# Tuning a nanobody against a Corynebacterium DUF6457 protein

Target, a DUF6457 domain-containing protein from Corynebacterium: MSDKKNTDAEITSAHAWLEAVSAEFDADPQFIRSLTRELLDLTKHVAHGPSRPAAPLTAFLVGVAAGKKLSGEESTEEAATATREKIDAVEALLTRYQGGAHRTNEEQNS

Starting nanobody (VHH): QVQLQESGGGLVQAGGSLRLSCAASEHTIERYIMGWFRQAPGKEREFVAAITPSGRSTYYADSVKGRFTISRDNAKRTQYLQMSSLKPEDTAVYYCAAGRALFGRLREGQADYWGQGTQVTVSS

Computed backbone of the complex, before any changes:
Amino acid sequence: MSDKKNTDAEITSAHAWLEAVSAEFDADPQFIRSLTRELLDLTKHVAHGPSRPAAPLTAFLVGVAAGKKLSGEESTEEAATATREKIDAVEALLTRYQGGAHRTNEEQNS
Amino acid sequence: QVQLQESGGGLVQAGGSLRLSCAASEHTIERYIMGWFRQAPGKEREFVAAITPSGRSTYYADSVKGRFTISRDNAKRTQYLQMSSLKPEDTAVYYCAAGRALFGRLREGQADYWGQGTQVTVSS
């Protein structure tokens, strides 16, 4: 009975989960919230392009690459901007990867 | 609305120690980065120290590393700055601040709340 009453809260609570994860790392939850659309789009493009299992792993690599560039003095928005630069780099790679695949023999009956 | 109140400032001889406290009026402060800035006469306000919401990470200006220690007690809504090996150049008004940023260092422009400041004077 109580589990069913809590299901509606769970449907709306994706942001609550990310807020809890952010708190675990002492991170401002606005960071991930401001990037949610871009990251979901990136993972969709990877999944529909090179590989579905690579999608979450690509997002992880983006996070690592962005984190290496941050000193800890950045505002949340500055950190988000730096992360978008890494997202944009991977989107450009996807274009080259797909364009290269069209120009190679990878499409021949394999 | 959060209010911050500093205490513990005063006059101390060079080489001495002093502990500043900053108490917050609201429990919600525990979700904020807390820190200290200082402003000496004729100088711009500068960062001193910050501590993450959980207290797990701390950050210090190079000029105070090894001499100052920031800590916090979220149950008491209070943060502390333990200052040791004080020098005349540490003389300033010290401001408690709270704000939000990714990964814990607090820039002056991101501070949402400020205390009124407490004077620390280090005599030679």
């Amino acid at each position: 009975m109580s589990d069913k009453k809590n299901t509606d809260a769970e449907i709306t609570s994706a942001h609550a989960w990310l807020e809890a994860v952010s708190a675990e790392f002492d991170a401002d939850p606005q960071f991930i919230r401001s990037l949610t659309r871009e990251l979901l789009d990136l993972t969709k493009h990877v999944a529909h392009g090179p590989s579905r299992p690579a999608a979450p792993l690509t997002a992880f690599l983006v996070g690592v690459a962005a984190g290496k560039k941050l000193s800890g003095e950045e505002s949340t928005e500055e950190a988000a901007t730096a992360t978008r630069e890494k997202i944009d780099a991977v989107e450009a790679l996807l274009t080259r990867y797909q364009g290269g695949a069209h120009r190679t023999n990878e499409e021949q009956n394999s | 609305q959060v209010q911050l109140q500093e205490s513990g400032g005063g006059l101390v001889q060079a080489g001495g120690s002093l502990r500043l406290s900053c108490a917050a009026s609201e429990h919600t402060i525990e979700r904020y980065i807390m820190g200290w800035f200082r402003q000496a006469p004729g100088k711009e306000r500068e960062f001193v120290a910050a501590i993450t919401p959980s207290g797990r990470s701390t950050y210090y200006a190079d000029s105070v590393k090894g001499r100052f220690t920031i800590s916090r007690d979220n149950a008491k809504r209070t943060q502390y700055l333990q200052m040791s090996s004080l020098k005349p150049e540490d003389t300033a008004v010290y401001y408690c601040a709270a704000g939000r940023a990714l990964f814990g260092r607090l820039r002056e422009g991101q501070a949402d709340y400020w205390g009124q400041g407490t004077q620390v004077t280090v005599s030679s």

The target site comprises two loop regions, Asp26 to Asp28 and Leu70 to Ser75, with their neighbouring helices. It mixes acidic side chains with hydrophobic ones such as Phe31 and Leu70. Numbering is sequential along each chain and follows no antibody scheme.

All structures and binding outcomes here are computed, and none is measured. Each design is made from the incumbent, the best design so far, and compared with it. The first incumbent is the starting nanobody, which cannot be placed on the target with confidence.

## Design 1: Position 53

With p.Pro53Gly in CDR2, the design ranks lower. Glycine frees a backbone that proline restrains, but neither version has a reliable pose, so contacts cannot explain the drop. Pro53 stays.

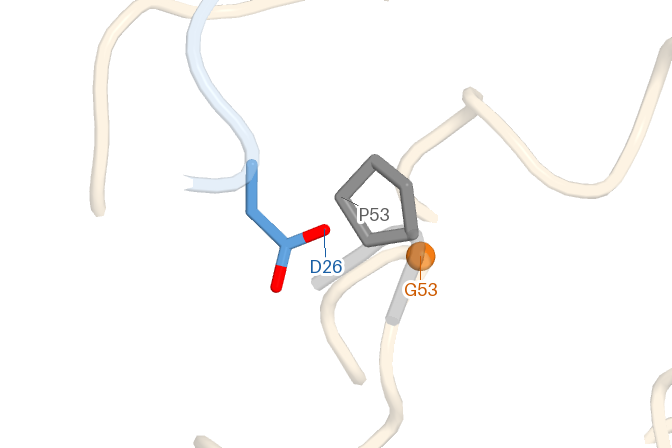
The p.Pro53Gly mutation near target Asp26, with the old side chain in gray, the new one in orange and the target in blue. These views use one predicted model apiece and draw its polar contacts as dashes; some don't hold up in repeat predictions, and the text doesn't count them.

## Design 2: Position 104

The CDR3 mutation p.Gly104Pro ranks lower. This opposite exchange restricts the backbone, but the binding mode remains uncertain and the cause is unknown. Gly104 is retained.

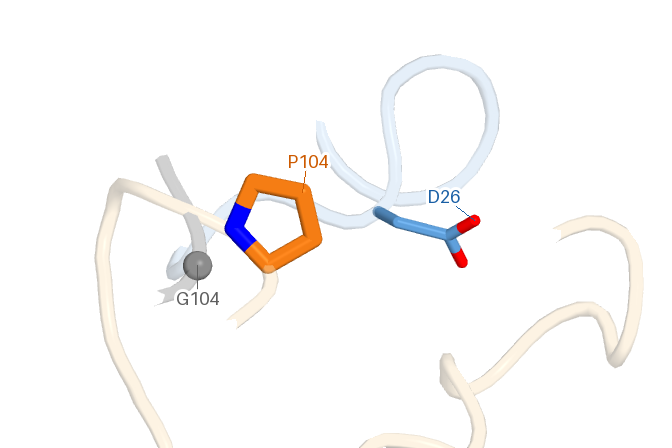
The p.Gly104Pro mutation near target Asp26.

## Design 3: Position 33

In CDR1, p.Ile33Val leaves the ranking about level. Trimming one carbon from this hydrophobic side chain does not settle the nanobody on the target, and the mutation is dropped.

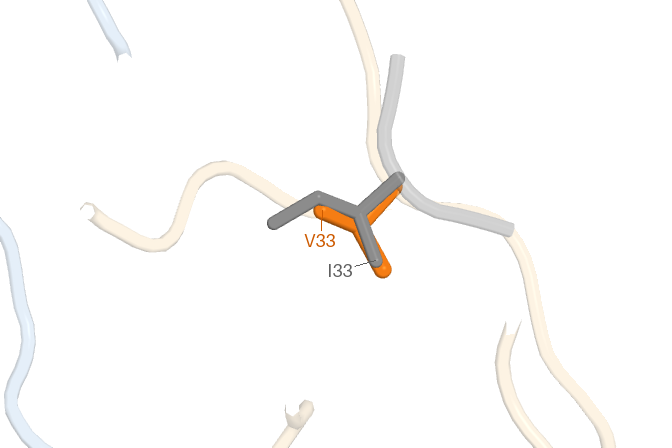
The p.Ile33Val mutation, with no target residue close enough to draw.

## Design 4: Position 52

With p.Thr52Arg in CDR2, the design ranks higher, and a credible pose appears. Arg52 lies against target Asp26, forms a salt bridge with it and hydrogen-bonds to its backbone. A long, positive side chain plausibly anchors the nanobody on this acidic loop in a way that short threonine cannot. This design becomes the incumbent.

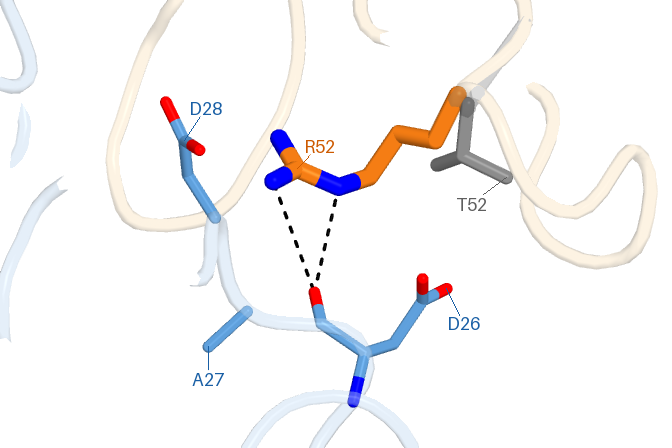
The p.Thr52Arg mutation beside target Asp26, Ala27 and Asp28, with the old binder laid onto the new pose.

## Design 5: Position 30

After p.Glu30Ser in CDR1, the modelled interaction is essentially unchanged. Neither side chain makes a lasting contact with the target, which may be why removing the negative charge matters so little. Glu30 stays.

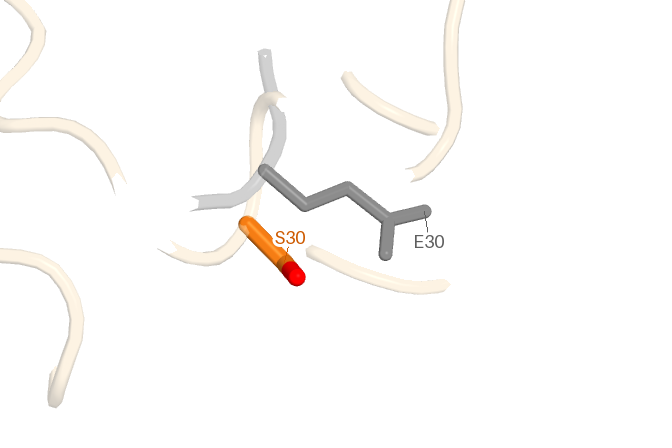
The p.Glu30Ser mutation, with no target residue within drawing range.

## Design 6: Positions 54 and 101

The pair p.Ser54Asp/p.Ala101Ser ranks far lower and loses the defined pose. In the incumbent, Ser54 of CDR2 hydrogen-bonds to target Asp26, and the backbone of Ala101 in CDR3 bonds to target Thr76. Charge repulsion between the new aspartate and Asp26 is a plausible cause, though the two mutations are not tested separately. Both are discarded.

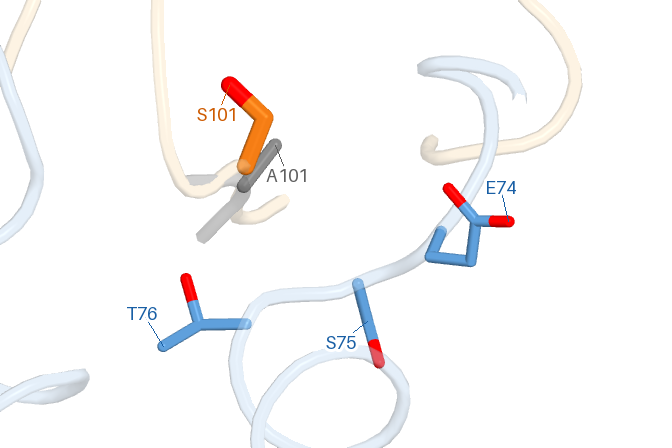
The p.Ala101Ser mutation beside target Glu74, Ser75 and Thr76.

## Design 7: Position 102

Carrying p.Leu102Phe in CDR3, the nanobody is predicted to bind more weakly. Leu102 rests against target Phe31, while its backbone bonds to target Asp28 and Thr76. Phenylalanine keeps these contacts and also reaches target Ala27, Leu70 and Ala79.

Elsewhere, binder Arg56 gains a bond to the backbone of target Glu24, but Arg52 loses its salt bridge to Asp26 and binder Gln110 no longer rests against target Glu74. The larger ring may fill its own niche at the cost of the wider fit. Leu102 is kept.

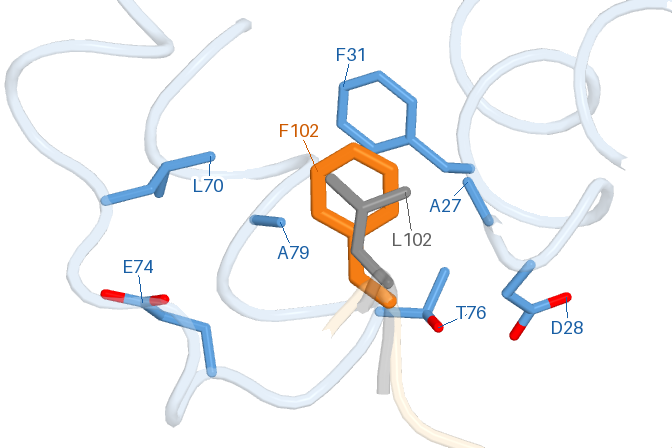
The p.Leu102Phe mutation among target Ala27, Asp28, Phe31, Leu70, Thr76 and Ala79.

## Design 8: Position 52

The mutation p.Arg52Leu ranks lower, and the placement becomes uncertain. Leucine offers bulk but cannot reproduce arginine's salt bridge or hydrogen bond to target Asp26, suggesting that the polar end of the side chain matters. Arg52 remains.

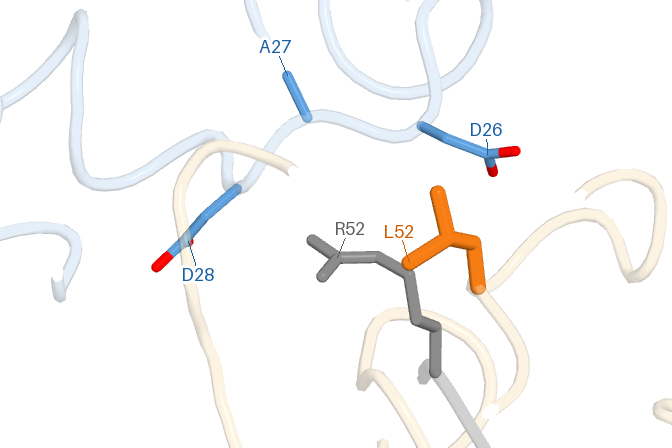
The p.Arg52Leu mutation beside target Asp26, Ala27 and Asp28.

## Design 9: Position 103

With p.Phe103Gly in CDR3, the modelled interaction gets much weaker, and no dependable pose remains. The incumbent's Phe103 covers target Ala27. Glycine removes that hydrophobic contact and loosens the backbone, and either effect could unseat the loop. Phe103 stays.

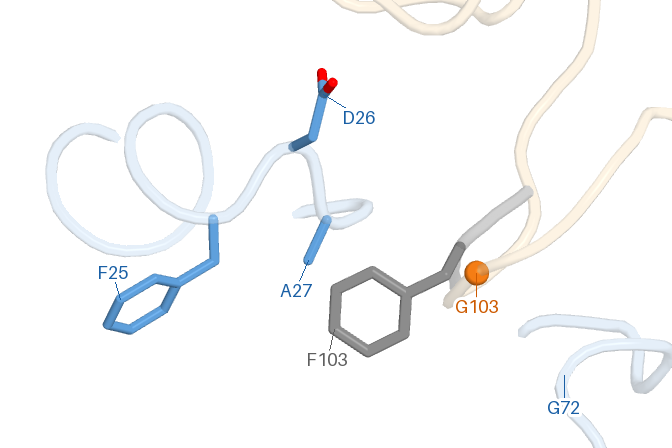
The p.Phe103Gly mutation near target Phe25, Asp26, Ala27 and Gly72.

## Design 10: Position 102

Substituting p.Leu102Tyr ranks the design far lower. Leucine's contacts with target Phe31, Asp28 and Thr76 give way to an unresolved binding mode. Tyrosine adds a hydroxyl to the ring tried in design 7, and a largely hydrophobic niche probably tolerates bulk and polarity together even less well. The incumbent stands.

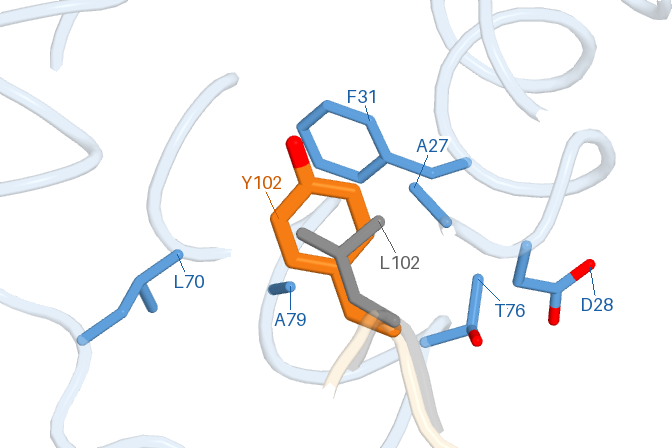
The p.Leu102Tyr mutation among target Ala27, Asp28, Phe31, Leu70, Thr76 and Ala79.

## Design 11: Position 107

With p.Arg107Phe in CDR3, the nanobody is predicted to bind more tightly. Arg107 both lies along target Glu73 and forms a salt bridge with it, whereas phenylalanine keeps only the packing. An exposed salt bridge can be worth little in water, and a rigid ring may cover the glutamate's nonpolar portion better, though the contacts alone do not explain the gain. Phe107 is carried forward.

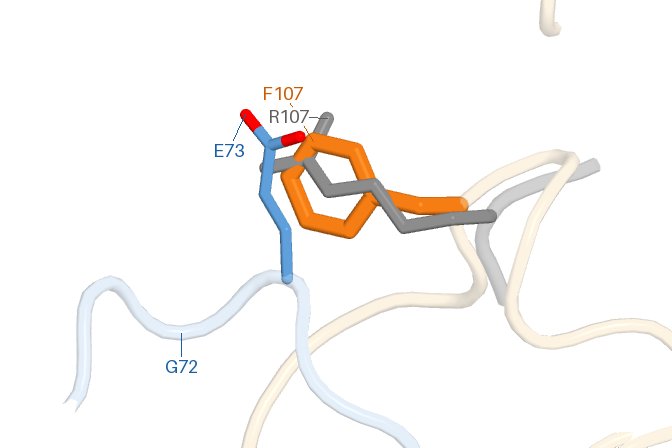
The p.Arg107Phe mutation beside target Gly72 and Glu73.

## Design 12: Positions 54, 56 and 100

The combination p.Ser54Ile/p.Arg56Lys/p.Arg100His ranks far lower, with no trustworthy pose. In the incumbent's CDR2, Ser54 bonds to target Asp26 and Arg56 to the backbone of target Ala23. In CDR3, Arg100 forms a salt bridge with target Asp28, leans on Gln30 and makes a backbone bond with Thr76.

Isoleucine lacks a hydroxyl, lysine has fewer hydrogen-bond donors, and histidine is shorter and mostly neutral. Any of these could contribute, and none is kept.

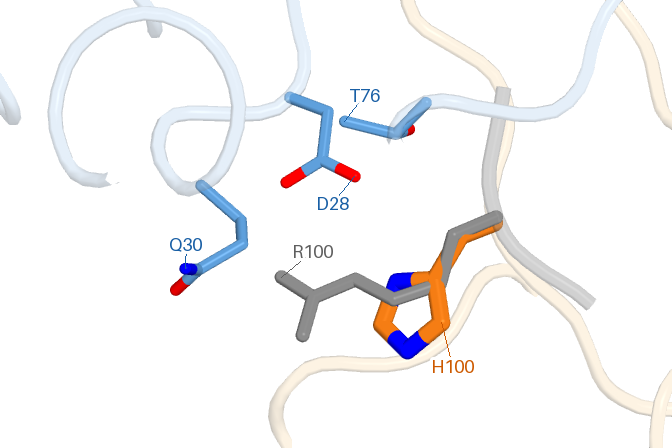
The p.Arg100His mutation near target Asp28, Gln30 and Thr76.

## Design 13: Positions 52 and 57

Under p.Arg52Val/p.Ser57Glu, both in CDR2, the modelled interaction gets much weaker. Val52 still touches target Asp26 but supplies neither a salt bridge nor a hydrogen bond. Glu57 loses serine's bond to Asp26 and finds no stable partner, perhaps because of charge repulsion.

A pose survives, with binder Pro53 and Ser54 making new contacts with Asp26. Binder Arg56 switches from target Ala23 to Glu24, while Arg100 loses contact with target Gln30 and its backbone bond to Thr76. The damage cannot be divided between the mutations, and both are dropped.

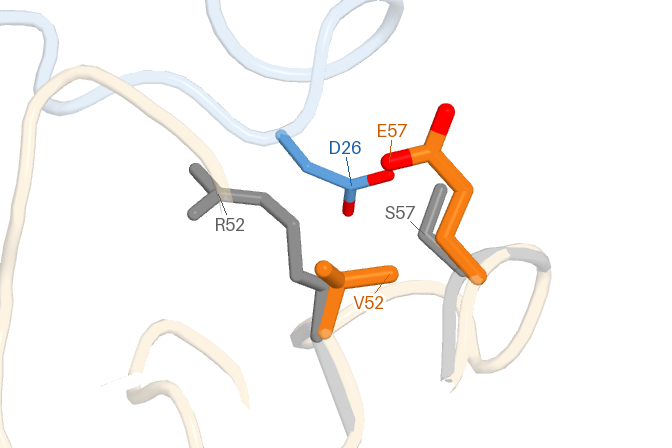
The p.Arg52Val/p.Ser57Glu mutations beside target Asp26, with the old binder laid onto the new pose.

## Design 14: Positions 57, 100 and 107

The set p.Ser57Lys/p.Arg100Tyr/p.Phe107Arg ranks far lower and cannot be placed reliably. It replaces the serine bonded to target Asp26, removes the charge paired with target Asp28 and reverses design 11's mutation beside target Glu73. Adding positive residues at other positions evidently does not compensate, although no single mutation can be blamed. The incumbent holds.

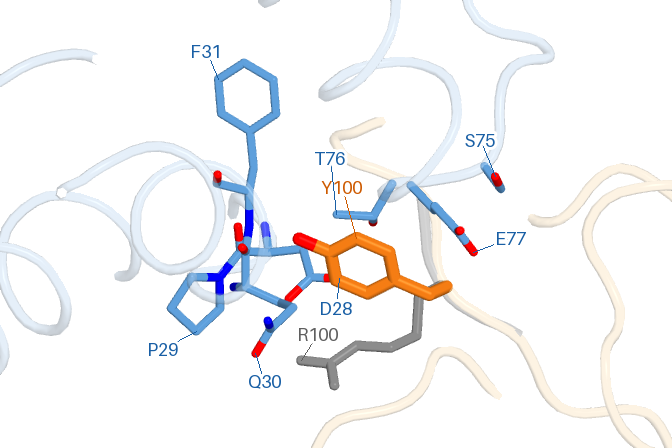
The p.Arg100Tyr mutation near target Asp28, Gln30 and Thr76, with the variant laid onto the earlier design's pose.

## Design 15: Positions 101, 109 and 110

With p.Ala101Val/p.Gly109Ser/p.Gln110Asn, all in CDR3, the modelled interaction gets stronger. Val101 preserves the backbone bond to target Thr76. Ser109 bonds to the backbone of target Glu73, where glycine has no consistent contact. The shorter Asn110 gives up glutamine's bond to target Gly72, keeps its packing and hydrogen bonds with Glu73 and Glu74, and also touches Ser75. Binder Arg100 adds a backbone bond to Thr76.

Short polar side chains seem to suit this loop's exposed backbone, but the credit belongs to the set. All three mutations enter the incumbent.

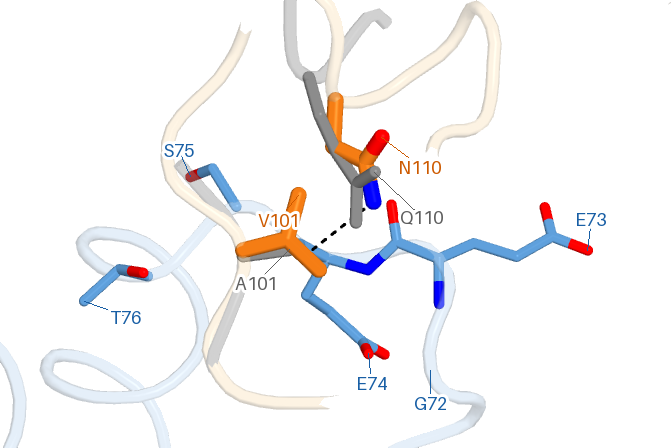
The p.Gln110Asn and p.Ala101Val mutations along target Gly72 to Thr76.

## Design 16: Positions 102 and 109

The CDR3 pair p.Leu102Gly/p.Ser109Ala is predicted to bind much more weakly. Gly102 retains the backbone bonds to target Asp28 and Thr76 but has no side chain to meet Phe31. Ala109 loses the hydrogen bond to target Glu73 and only grazes it. Binder Ser57 gains a backbone bond to target Asp26, which appears insufficient to offset these losses. Neither mutation is tested alone, and neither is kept.

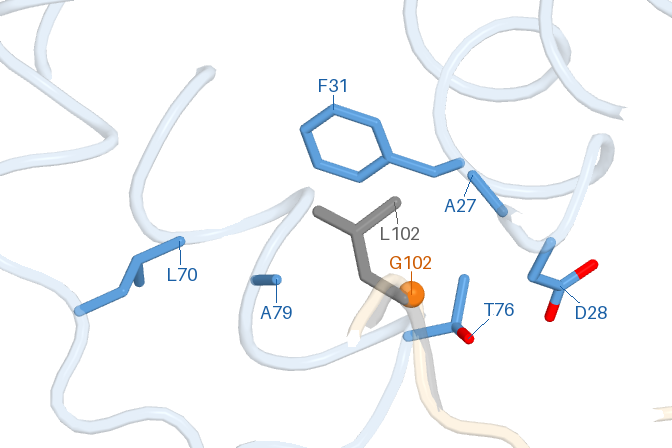
The p.Leu102Gly mutation among target Ala27, Asp28, Phe31, Leu70, Thr76 and Ala79.

## Design 17: Positions 108 and 112

Introducing p.Glu108Pro/p.Asp112Gln into CDR3 ranks the design higher. Neither position contacts the target steadily before or after, so direct contacts offer no explanation. Removing negative charges may ease repulsion from the acidic site, and proline may stiffen the loop. Both mutations are adopted.

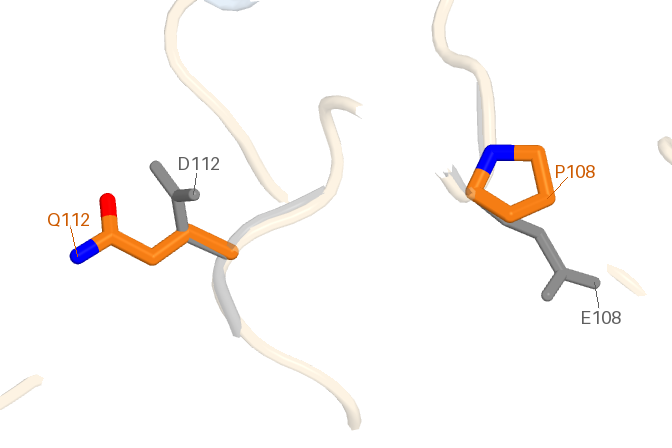
The p.Glu108Pro/p.Asp112Gln mutations, with no target residue near enough to draw.

## What the predictions favor

Design 17 is the best overall. It carries p.Thr52Arg/p.Ala101Val/p.Arg107Phe/p.Glu108Pro/p.Gly109Ser/p.Gln110Asn/p.Asp112Gln, ranks far higher than the start and has a confidently modelled interface.

Final nanobody: QVQLQESGGGLVQAGGSLRLSCAASEHTIERYIMGWFRQAPGKEREFVAAIRPSGRSTYYADSVKGRFTISRDNAKRTQYLQMSSLKPEDTAVYYCAAGRVLFGRLFPSNAQYWGQGTQVTVSS

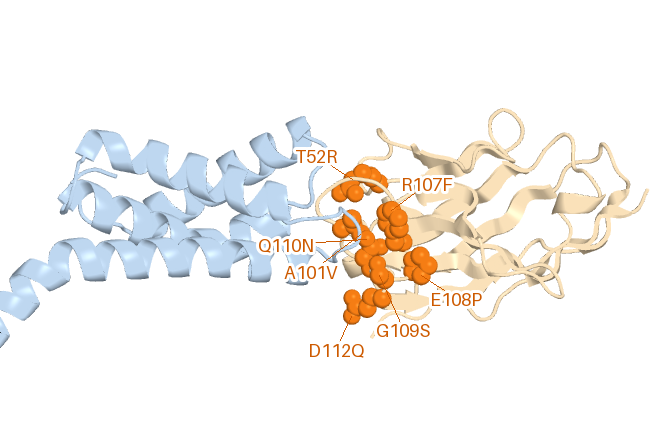
The final complex, with the target in pale blue, the binder in pale orange and side chains that differ from the start as orange spheres.

Around target Asp26, the predictions favor hydrogen-bond donors: Arg52, flanked by the small Ser54 and Ser57. In the final model, Arg52 keeps its packing and its bond to the target backbone, though not its earlier salt bridge. Other binder arginines line this acidic face, with Arg31 pairing with Glu19, Arg100 pairing with Asp28 and Arg56 bonding to the backbone of Ala23.

At the centre, the binder backbone from 100 to 102 bonds to target Thr76 and Asp28. Position 102 does best with a medium-sized aliphatic leucine against target Phe31, and position 103 with phenylalanine over target Ala27. Along target Glu73 to Ser75, the favored arrangement is an aromatic ring at 107 and short polar side chains at 109 and 110, with neutral residues at 108 and 112.

The predictions argue against leucine or threonine at 52, aromatic rings at 102 and glycine at 103. Less certainly, because these mutations come in groups, they discourage acidic or bulky residues at 54 and 57, replacing Arg100, and stripping the side chain from 102 or the hydroxyl from 109.